A binder made of helices faced a chemical problem at this site, a surface of strands and loops where nonpolar side chains lay among charged ones. Covering the nonpolar groups could release ordered water, but any charge or backbone polar group buried along with them would need a new partner. The target was a putative lipocalin from the cattle tick Rhipicephalus microplus, and the binder was a 72-residue minibinder.

Target sequence: MVVKELFVLLLASYSTTLECKLPVLSLRVLSIQKFLWTKEQIWTFNTTKPSRNRCQVDELKNMKKTSIYFMRCFYMNMKKICIKKLGKFSRFRPQRMEIDMTGRNYTVHEDILYASKTFGCAVIMVTTKQLKRRITFDLRVRIHR

Starting binder sequence: SDFDDEEFLALKASGKLDDYELVPVFLPEFAKASKGMSRAEQKELFVTKFVRFWPGQTEKQAETFFEMLYPQ

Predicted starting complex, target first:
Amino acid sequence: MVVKELFVLLLASYSTTLECKLPVLSLRVLSIQKFLWTKEQIWTFNTTKPSRNRCQVDELKNMKKTSIYFMRCFYMNMKKICIKKLGKFSRFRPQRMEIDMTGRNYTVHEDILYASKTFGCAVIMVTTKQLKRRITFDLRVRIHR
Amino acid sequence: SDFDDEEFLALKASGKLDDYELVPVFLPEFAKASKGMSRAEQKELFVTKFVRFWPGQTEKQAETFFEMLYPQ
Repeated sequence: MVVKELFVLLLASYSTTLECKLPVLSLRVLSIQKFLWTKEQIWTFNTTKPSRNRCQVDELKNMKKTSIYFMRCFYMNMKKICIKKLGKFSRFRPQRMEIDMTGRNYTVHEDILYASKTFGCAVIMVTTKQLKRRITFDLRVRIHR
Repeated sequence: SDFDDEEFLALKASGKLDDYELVPVFLPEFAKASKGMSRAEQKELFVTKFVRFWPGQTEKQAETFFEMLYPQ
């Protein structure tokens, strides 16, 4: 089941009308809130994260000016896991979502680096800092229903 | 006016900028430096520079990131 879902997503990526065309890379700061503001599911099509988690999907539940509540689901060893995520925004860093890690000794934030004009897809930089800072990159795609 | 590998590495070593602040700096400079190259040449150059600047990243991670930024 998980393999078939990944295969369908890869085929949809090849045949969709949504494209991450190479633009002239702009110095314009993008808003991660604009990308996240959708009723569509947001799938992680590709990642540099060395993780066994597969088929990550984000679903928006609520967004306000300074916060977002969303569900992040993925498969770990054939088991679907869904986690409630709270994100925080600042007007001083519109590209960034700080993931609420209250009670943890590390931080996570996600920065939008790149997006198609319609926000159908985006490249997200994920930063995790505990003792050392680790940076990974995701290709995230809105999926039409 | 043009950054080169030694200038970029010196900037990283100075500790004046966070690593995440340097990725958005690297990307437009790479795009300028690789202008006019074939995609295969761009990919090879990208992977070489990226792992040089961020040695914690593997060549496979750099290739994956390149494919996100420069799809076929």

Every structure and binding effect described here was a computed prediction, not a measurement.

In the starting model, binder helix 2 lay along the target, with D19 on target I135, Y20 on R96, V23 on F137 and P28 on L25. Binder F50, in helix 3, and F65 and M68, in helix 4, also met target F137. Binder D18 formed a salt bridge with target R133, while binder Q57 and Q61 hydrogen-bonded to the target backbone. Each mutant was made from the current lead, initially this starting design, and compared with it.

## Mutant 1: F65G

F65G was far inferior to the starting design by the score. In helix 4, the binder's phenylalanine had packed against target F137, whereas the glycine mutant could not be placed on the target with confidence. Glycine has no side chain and favors helices poorly, so it probably both emptied a nonpolar contact and loosened the helix.

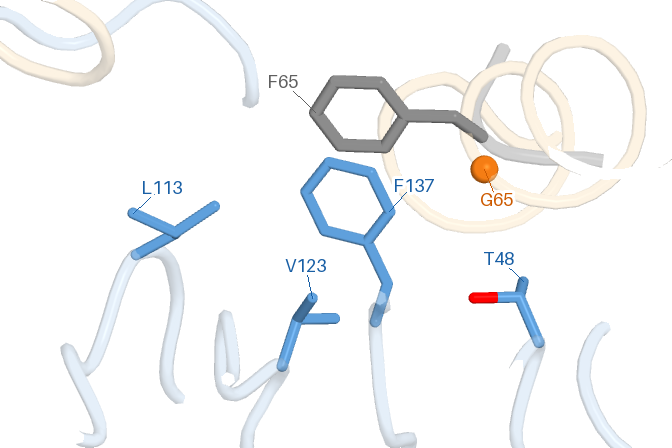
F65G near target T48, L113, V123 and F137, with the old side chain in gray, the new residue in orange and the target's residues in blue. Throughout, dashed lines are the polar contacts of just the one model drawn; the text follows the consensus of the predictions, so the two can differ.

## Mutant 2: F50Q

With F50Q, the design was far inferior by the score. Binder F50 had reached target F137 from helix 3, and with glutamine there the model found no reliable binding arrangement. An amide needs hydrogen-bond partners, which a neighboring phenyl ring was presumably ill suited to supply.

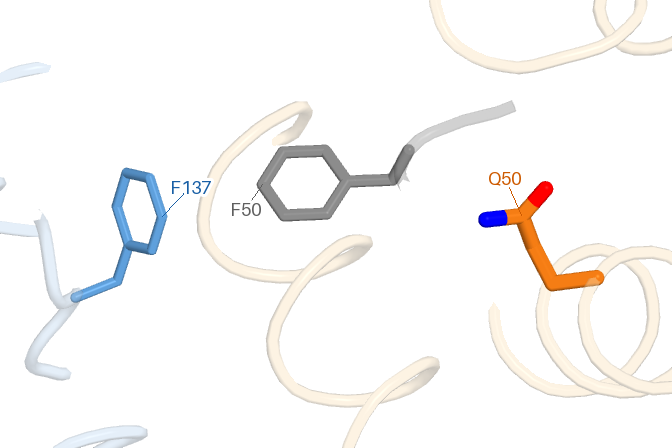
F50Q laid onto the earlier design's pose, beside target F137.

## Mutant 3: D19Y

The score rated D19Y inferior to the current lead. The aspartate in binder helix 2 had rested against target I135. Tyrosine might seem a better partner for an isoleucine, yet the mutant's placement became uncertain. The ring may have been too bulky, or the negative charge may have been useful near target R133.

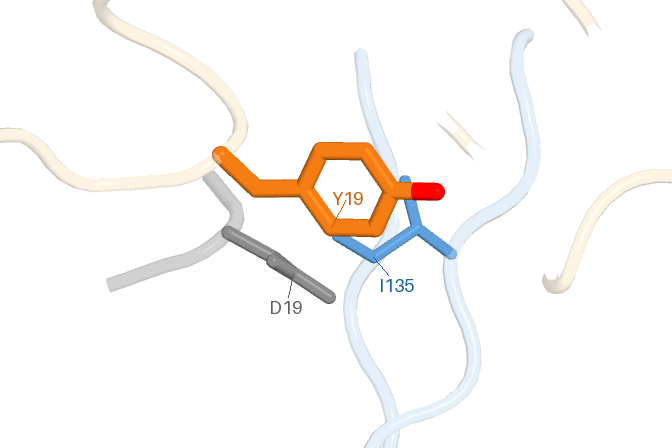
D19Y with target I135.

## Mutant 4: F65Y

F65Y proved far inferior by the score. It added only a hydroxyl to the binder ring that had packed on target F137, but no dependable pose remained. The likely inference was that this part of the interface had either no room or no polar partner for the extra group.

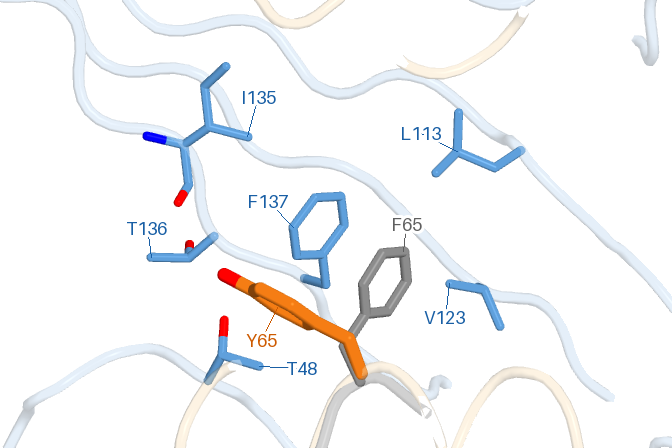
F65Y laid onto the earlier design's pose, among target T48, L113, V123, I135, T136 and F137.

## Mutant 5: Y20A

Y20A was far superior by the score and became the current lead. The tyrosine in binder helix 2 had leaned on target R96, while alanine only grazed R96, H109, M125 and T127. Elsewhere, binder F65 gained a contact with target L113. The large ring had perhaps propped the surfaces apart, so that a small, helix-favoring residue let the rest of the binder settle.

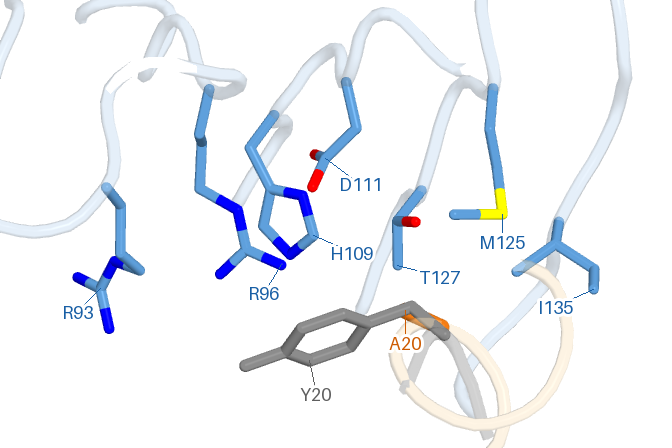
Y20A among target R93, R96, H109, D111, M125, T127 and I135.

## Mutant 6: F50L

By the score, F50L was far inferior to the current lead, which now carried A20. Unlike phenylalanine, leucine in binder helix 3 kept no consistent contact with target F137 or any other target residue. Being nonpolar was evidently not enough, and the shorter, branched side chain probably could not span the gap.

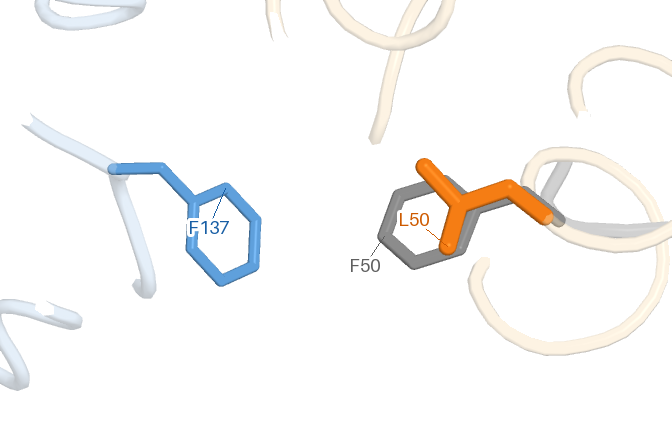
F50L with target F137.

## Mutant 7: D18T

D18T came out inferior by the score. In the current lead, this binder loop residue lay against target R133, and threonine did the same. The losses appeared in helix 4, where binder F65 left target L113 and binder M68 left target V123. Removing a negative charge near an arginine may have altered how the binder sat, though the local contact did not explain it.

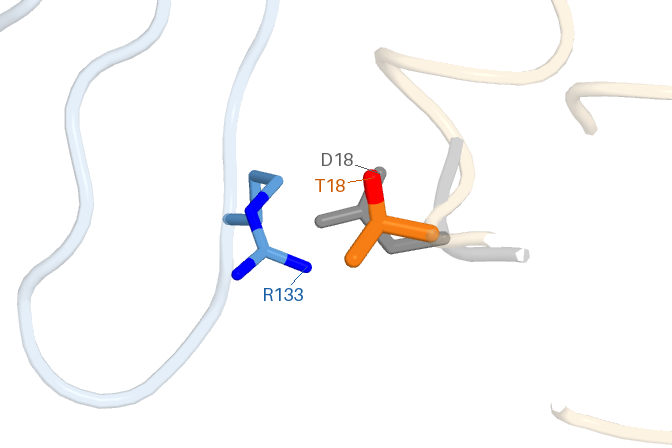
D18T with target R133.

## Mutant 8: F50M

F50M was about level with the current lead by the score and was not kept. Methionine preserved the packing from binder helix 3 onto target F137, and binder D19 gained a contact with target R133. Taken with glutamine and leucine, this suggested that position 50 needed both nonpolar character and reach, which a long, flexible methionine could supply without a ring.

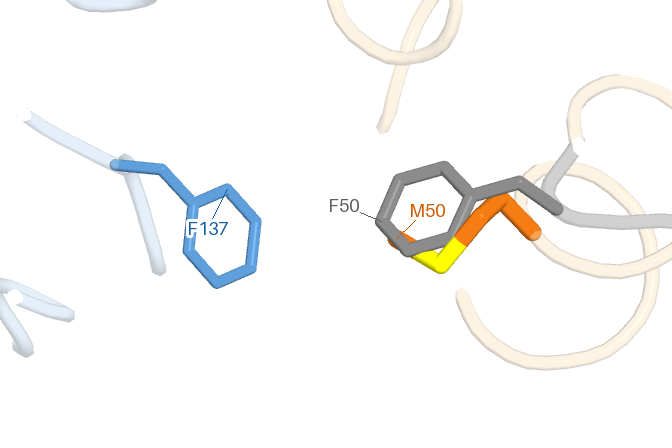
F50M with target F137.

## Mutant 9: Q57K

The Q57K mutant was far inferior by the score. From a binder loop, glutamine had hydrogen-bonded to the backbone of target I135, and with lysine the complex could no longer be modelled confidently. A neutral amide can both donate and accept hydrogen bonds. Lysine can only donate, and its charge was probably costly to bring against this strand.

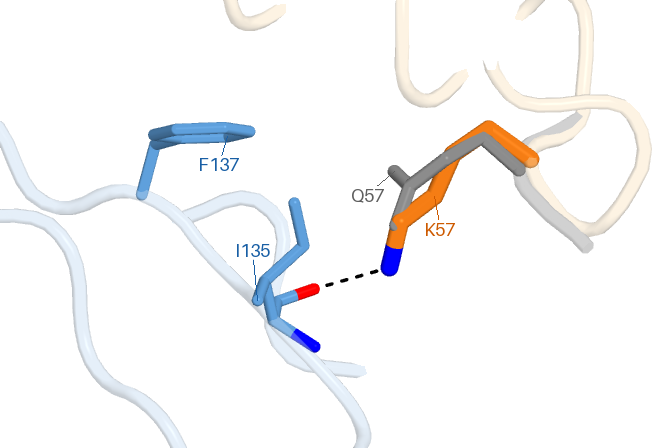
Q57K near target I135 and F137.

## Mutant 10: P28R

P28R was superior by the score and was carried forward alongside A20. In the preceding lead, this proline of binder helix 2 had packed on target L27, whereas arginine made no lasting contact with the target. The contacts therefore did not account for the gain. One possibility was that the helix benefited from regaining the backbone NH that proline lacks.

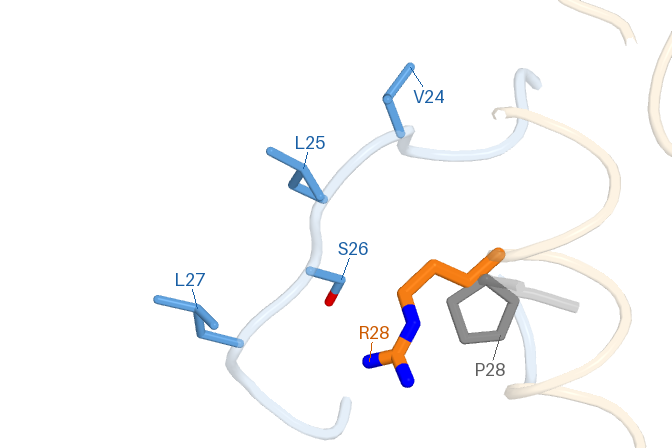
P28R beside target V24, L25, S26 and L27.

## Mutant 11: F65L

The score barely distinguished F65L from the current lead, which was retained. Binder F65 by then packed on target L113, V123 and F137, and leucine held on to F137 alone. Set against the glycine and tyrosine mutants, this implied that a sizable, wholly nonpolar side chain mattered more here than aromaticity.

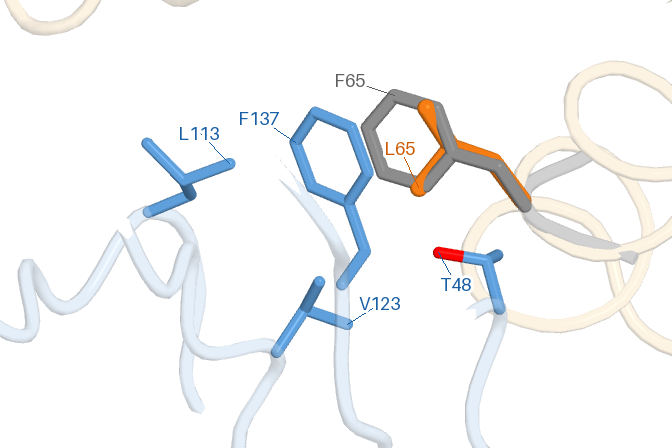
F65L among target T48, L113, V123 and F137.

## Mutant 12: F65Q

F65Q gave a mutant far inferior by the score. Glutamine still touched target F137 but left L113 and V123, instead packing on T48 and hydrogen-bonding to it and to the backbone of I135. The binder shifted: its E21 formed a salt bridge with target R93, its M68 reached T48, and its V23 moved from L113 to I135. Binder D19 lost target I135, and binder F50 lost target F137. The new polar bonds apparently could not repay the disrupted nonpolar packing.

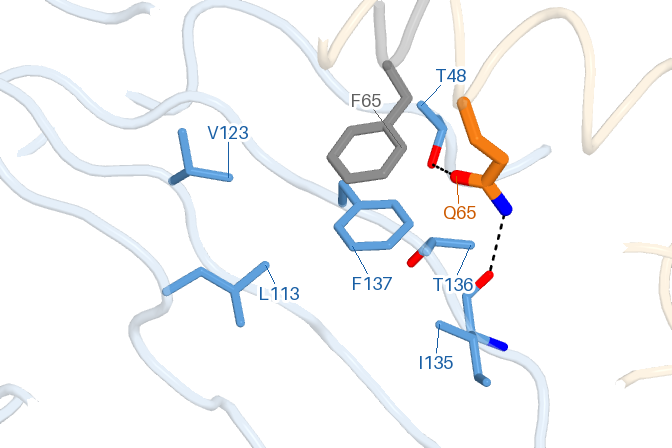
F65Q among target T48, L113, V123, I135, T136 and F137.

## Mutant 13: Q61N

Q61N left the score essentially unchanged and was not adopted. Glutamine in binder helix 4 had packed on target T48 and hydrogen-bonded to its backbone. The shorter asparagine kept only the packing, and the current lead's salt bridge between binder D18 and target R96 also disappeared. Neither polar interaction seemed indispensable in this setting.

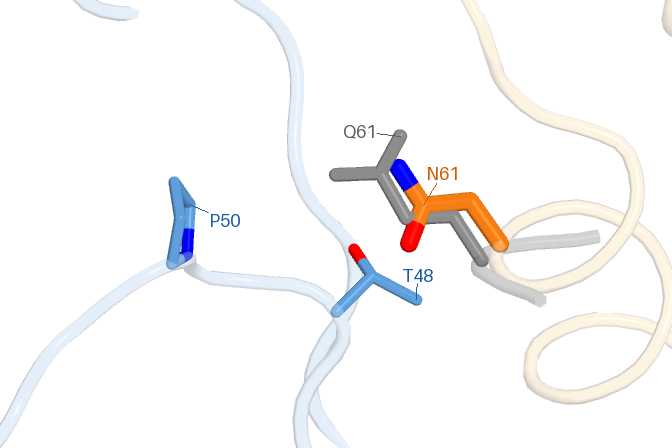
Q61N near target T48 and P50.

## Mutant 14: Q61M

By the score, Q61M was comparable to the current lead, which stayed in place. Methionine gave up the hydrogen bond to the backbone of target T48, but still packed on that residue and extended to target P50. Every side chain tried at binder position 61 touched T48, so that contact may have mattered more than polarity.

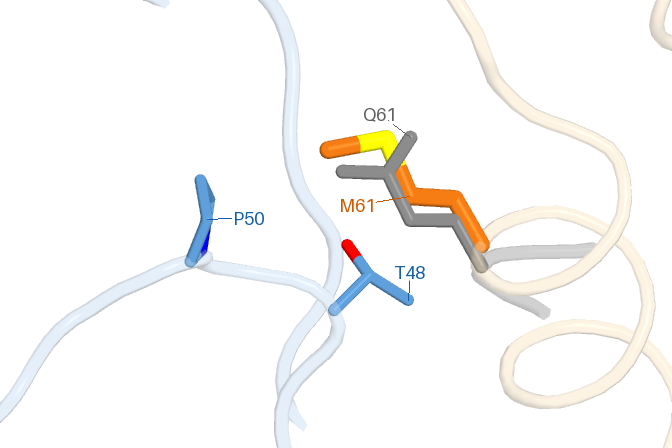
Q61M near target T48 and P50.

## Mutant 15: P24Q

The score ranked P24Q superior, and it joined A20 and R28 in the current lead. Proline in binder helix 2 had packed on target L113. Glutamine kept that contact and added a hydrogen bond to the L113 backbone, while binder A20 gained target M125 and binder V23 lost target L113. The gain could have come from satisfying a backbone polar group, from relieving the helix of a proline, or from both.

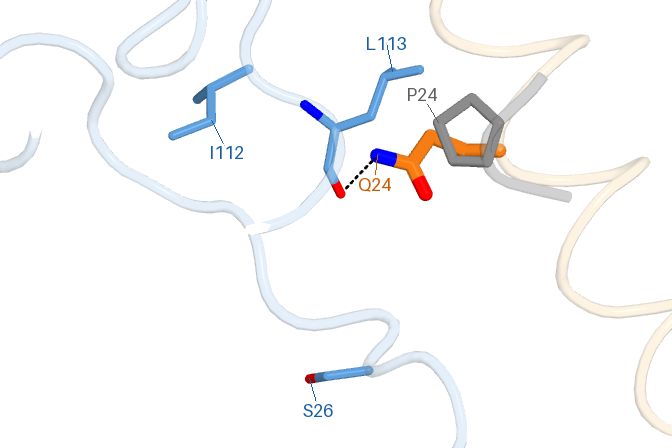
P24Q beside target S26, I112 and L113.

## Mutant 16: Q72M

Q72M was on a par with the current lead by the score and was set aside. Neither glutamine nor methionine at the binder's C-terminus touched the target consistently. A nonpolar side chain presumably had nothing to gain without a surface to cover.

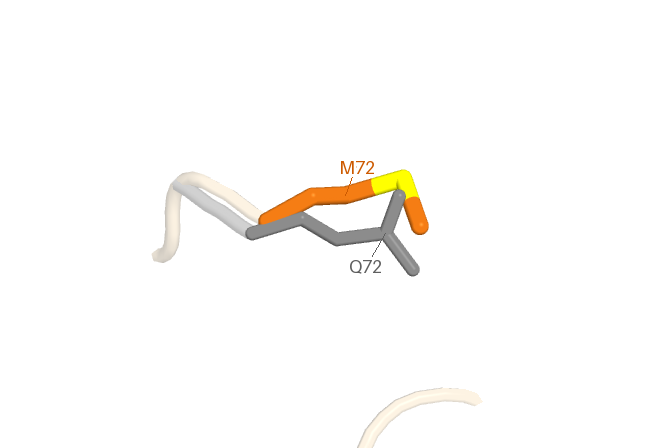
Q72M, with no target residue close enough to be drawn.

## Mutant 17: L69I

L69I made no appreciable difference to the score, so leucine was retained. Both isomers packed from binder helix 4 onto target V123. This nonpolar contact appeared to tolerate a change in branching, at least when size stayed the same.

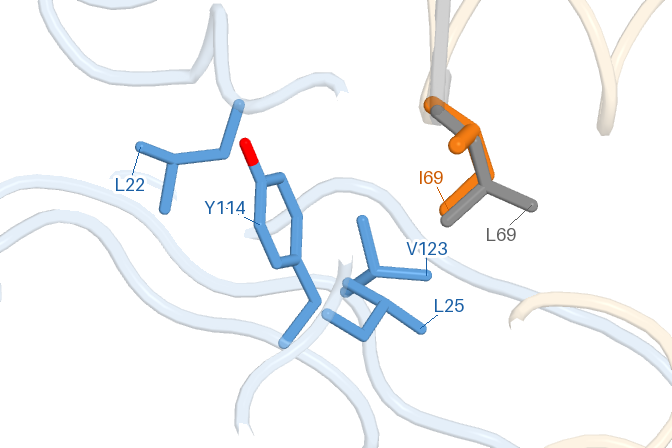
L69I among target L22, L25, Y114 and V123.

## Mutant 18: Q24Y

The score put Q24Y roughly even with the current lead, and glutamine stayed. Tyrosine still packed on target L113, but the hydrogen bond moved from the backbone of L113 to that of I112. The pose shifted, and binder V23 regained target L113. Two quite different replacements for proline had thus performed alike, perhaps because both combined packing with a backbone hydrogen bond.

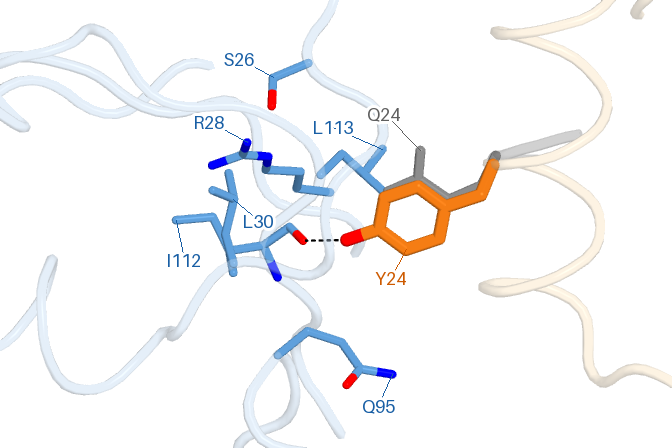
Q24Y among target S26, R28, L30, Q95, I112 and L113.

## The resulting design

The best design overall carried Y20A, P24Q and P28R, all in helix 2. It was far superior to the starting design by the score, and its interface was predicted with confidence.

Final binder sequence: SDFDDEEFLALKASGKLDDAELVQVFLREFAKASKGMSRAEQKELFVTKFVRFWPGQTEKQAETFFEMLYPQ

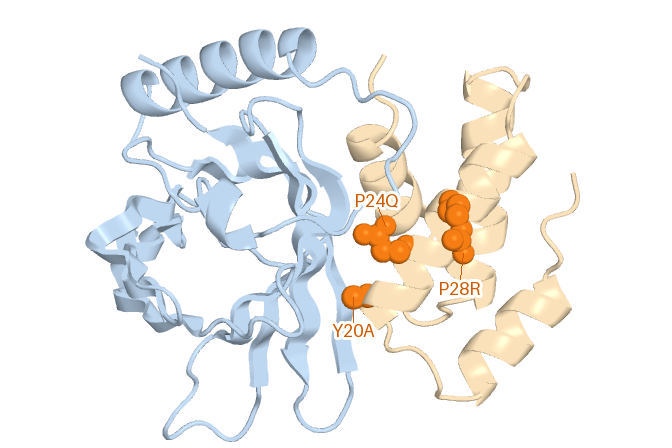
The whole final complex, with the target in pale blue, the binder in pale orange and the side chains that differ from the start as orange spheres.

## What the target wanted from a binder

The predictions favored nonpolar packing around target F137 and its neighbors L113, V123 and M125, supplied by binder V23, F50, F65, M68 and L69. Position 50 needed nonpolar reach, from phenylalanine or methionine, and fared badly with leucine or glutamine. Position 65 accepted phenylalanine or leucine, but not glycine, tyrosine or glutamine. Binder M68 spread across target N46, T47, V123 and F137 to L139, although neither it nor V23 was tested by mutation.

Along helix 2, the predictions favored a small residue at position 20, facing target D111 and M125, and the replacement of both prolines. Position 24 suited glutamine or tyrosine, each packing on target L113 and bonding to nearby backbone. Arginine at 28 touched target L27 in the final model, but its advantage had appeared before that contact did.

Among the polar positions, the predictions favored keeping binder Q57, bonded to the backbone of target I135, and binder D18 and D19, which ended in salt bridges with target R96 and R133, respectively. Positions 61, 69 and 72 tolerated the changes tried. The things to avoid were lysine at 57, threonine at 18, tyrosine at 19 or 20, and polar side chains at 50 or 65, beside target F137.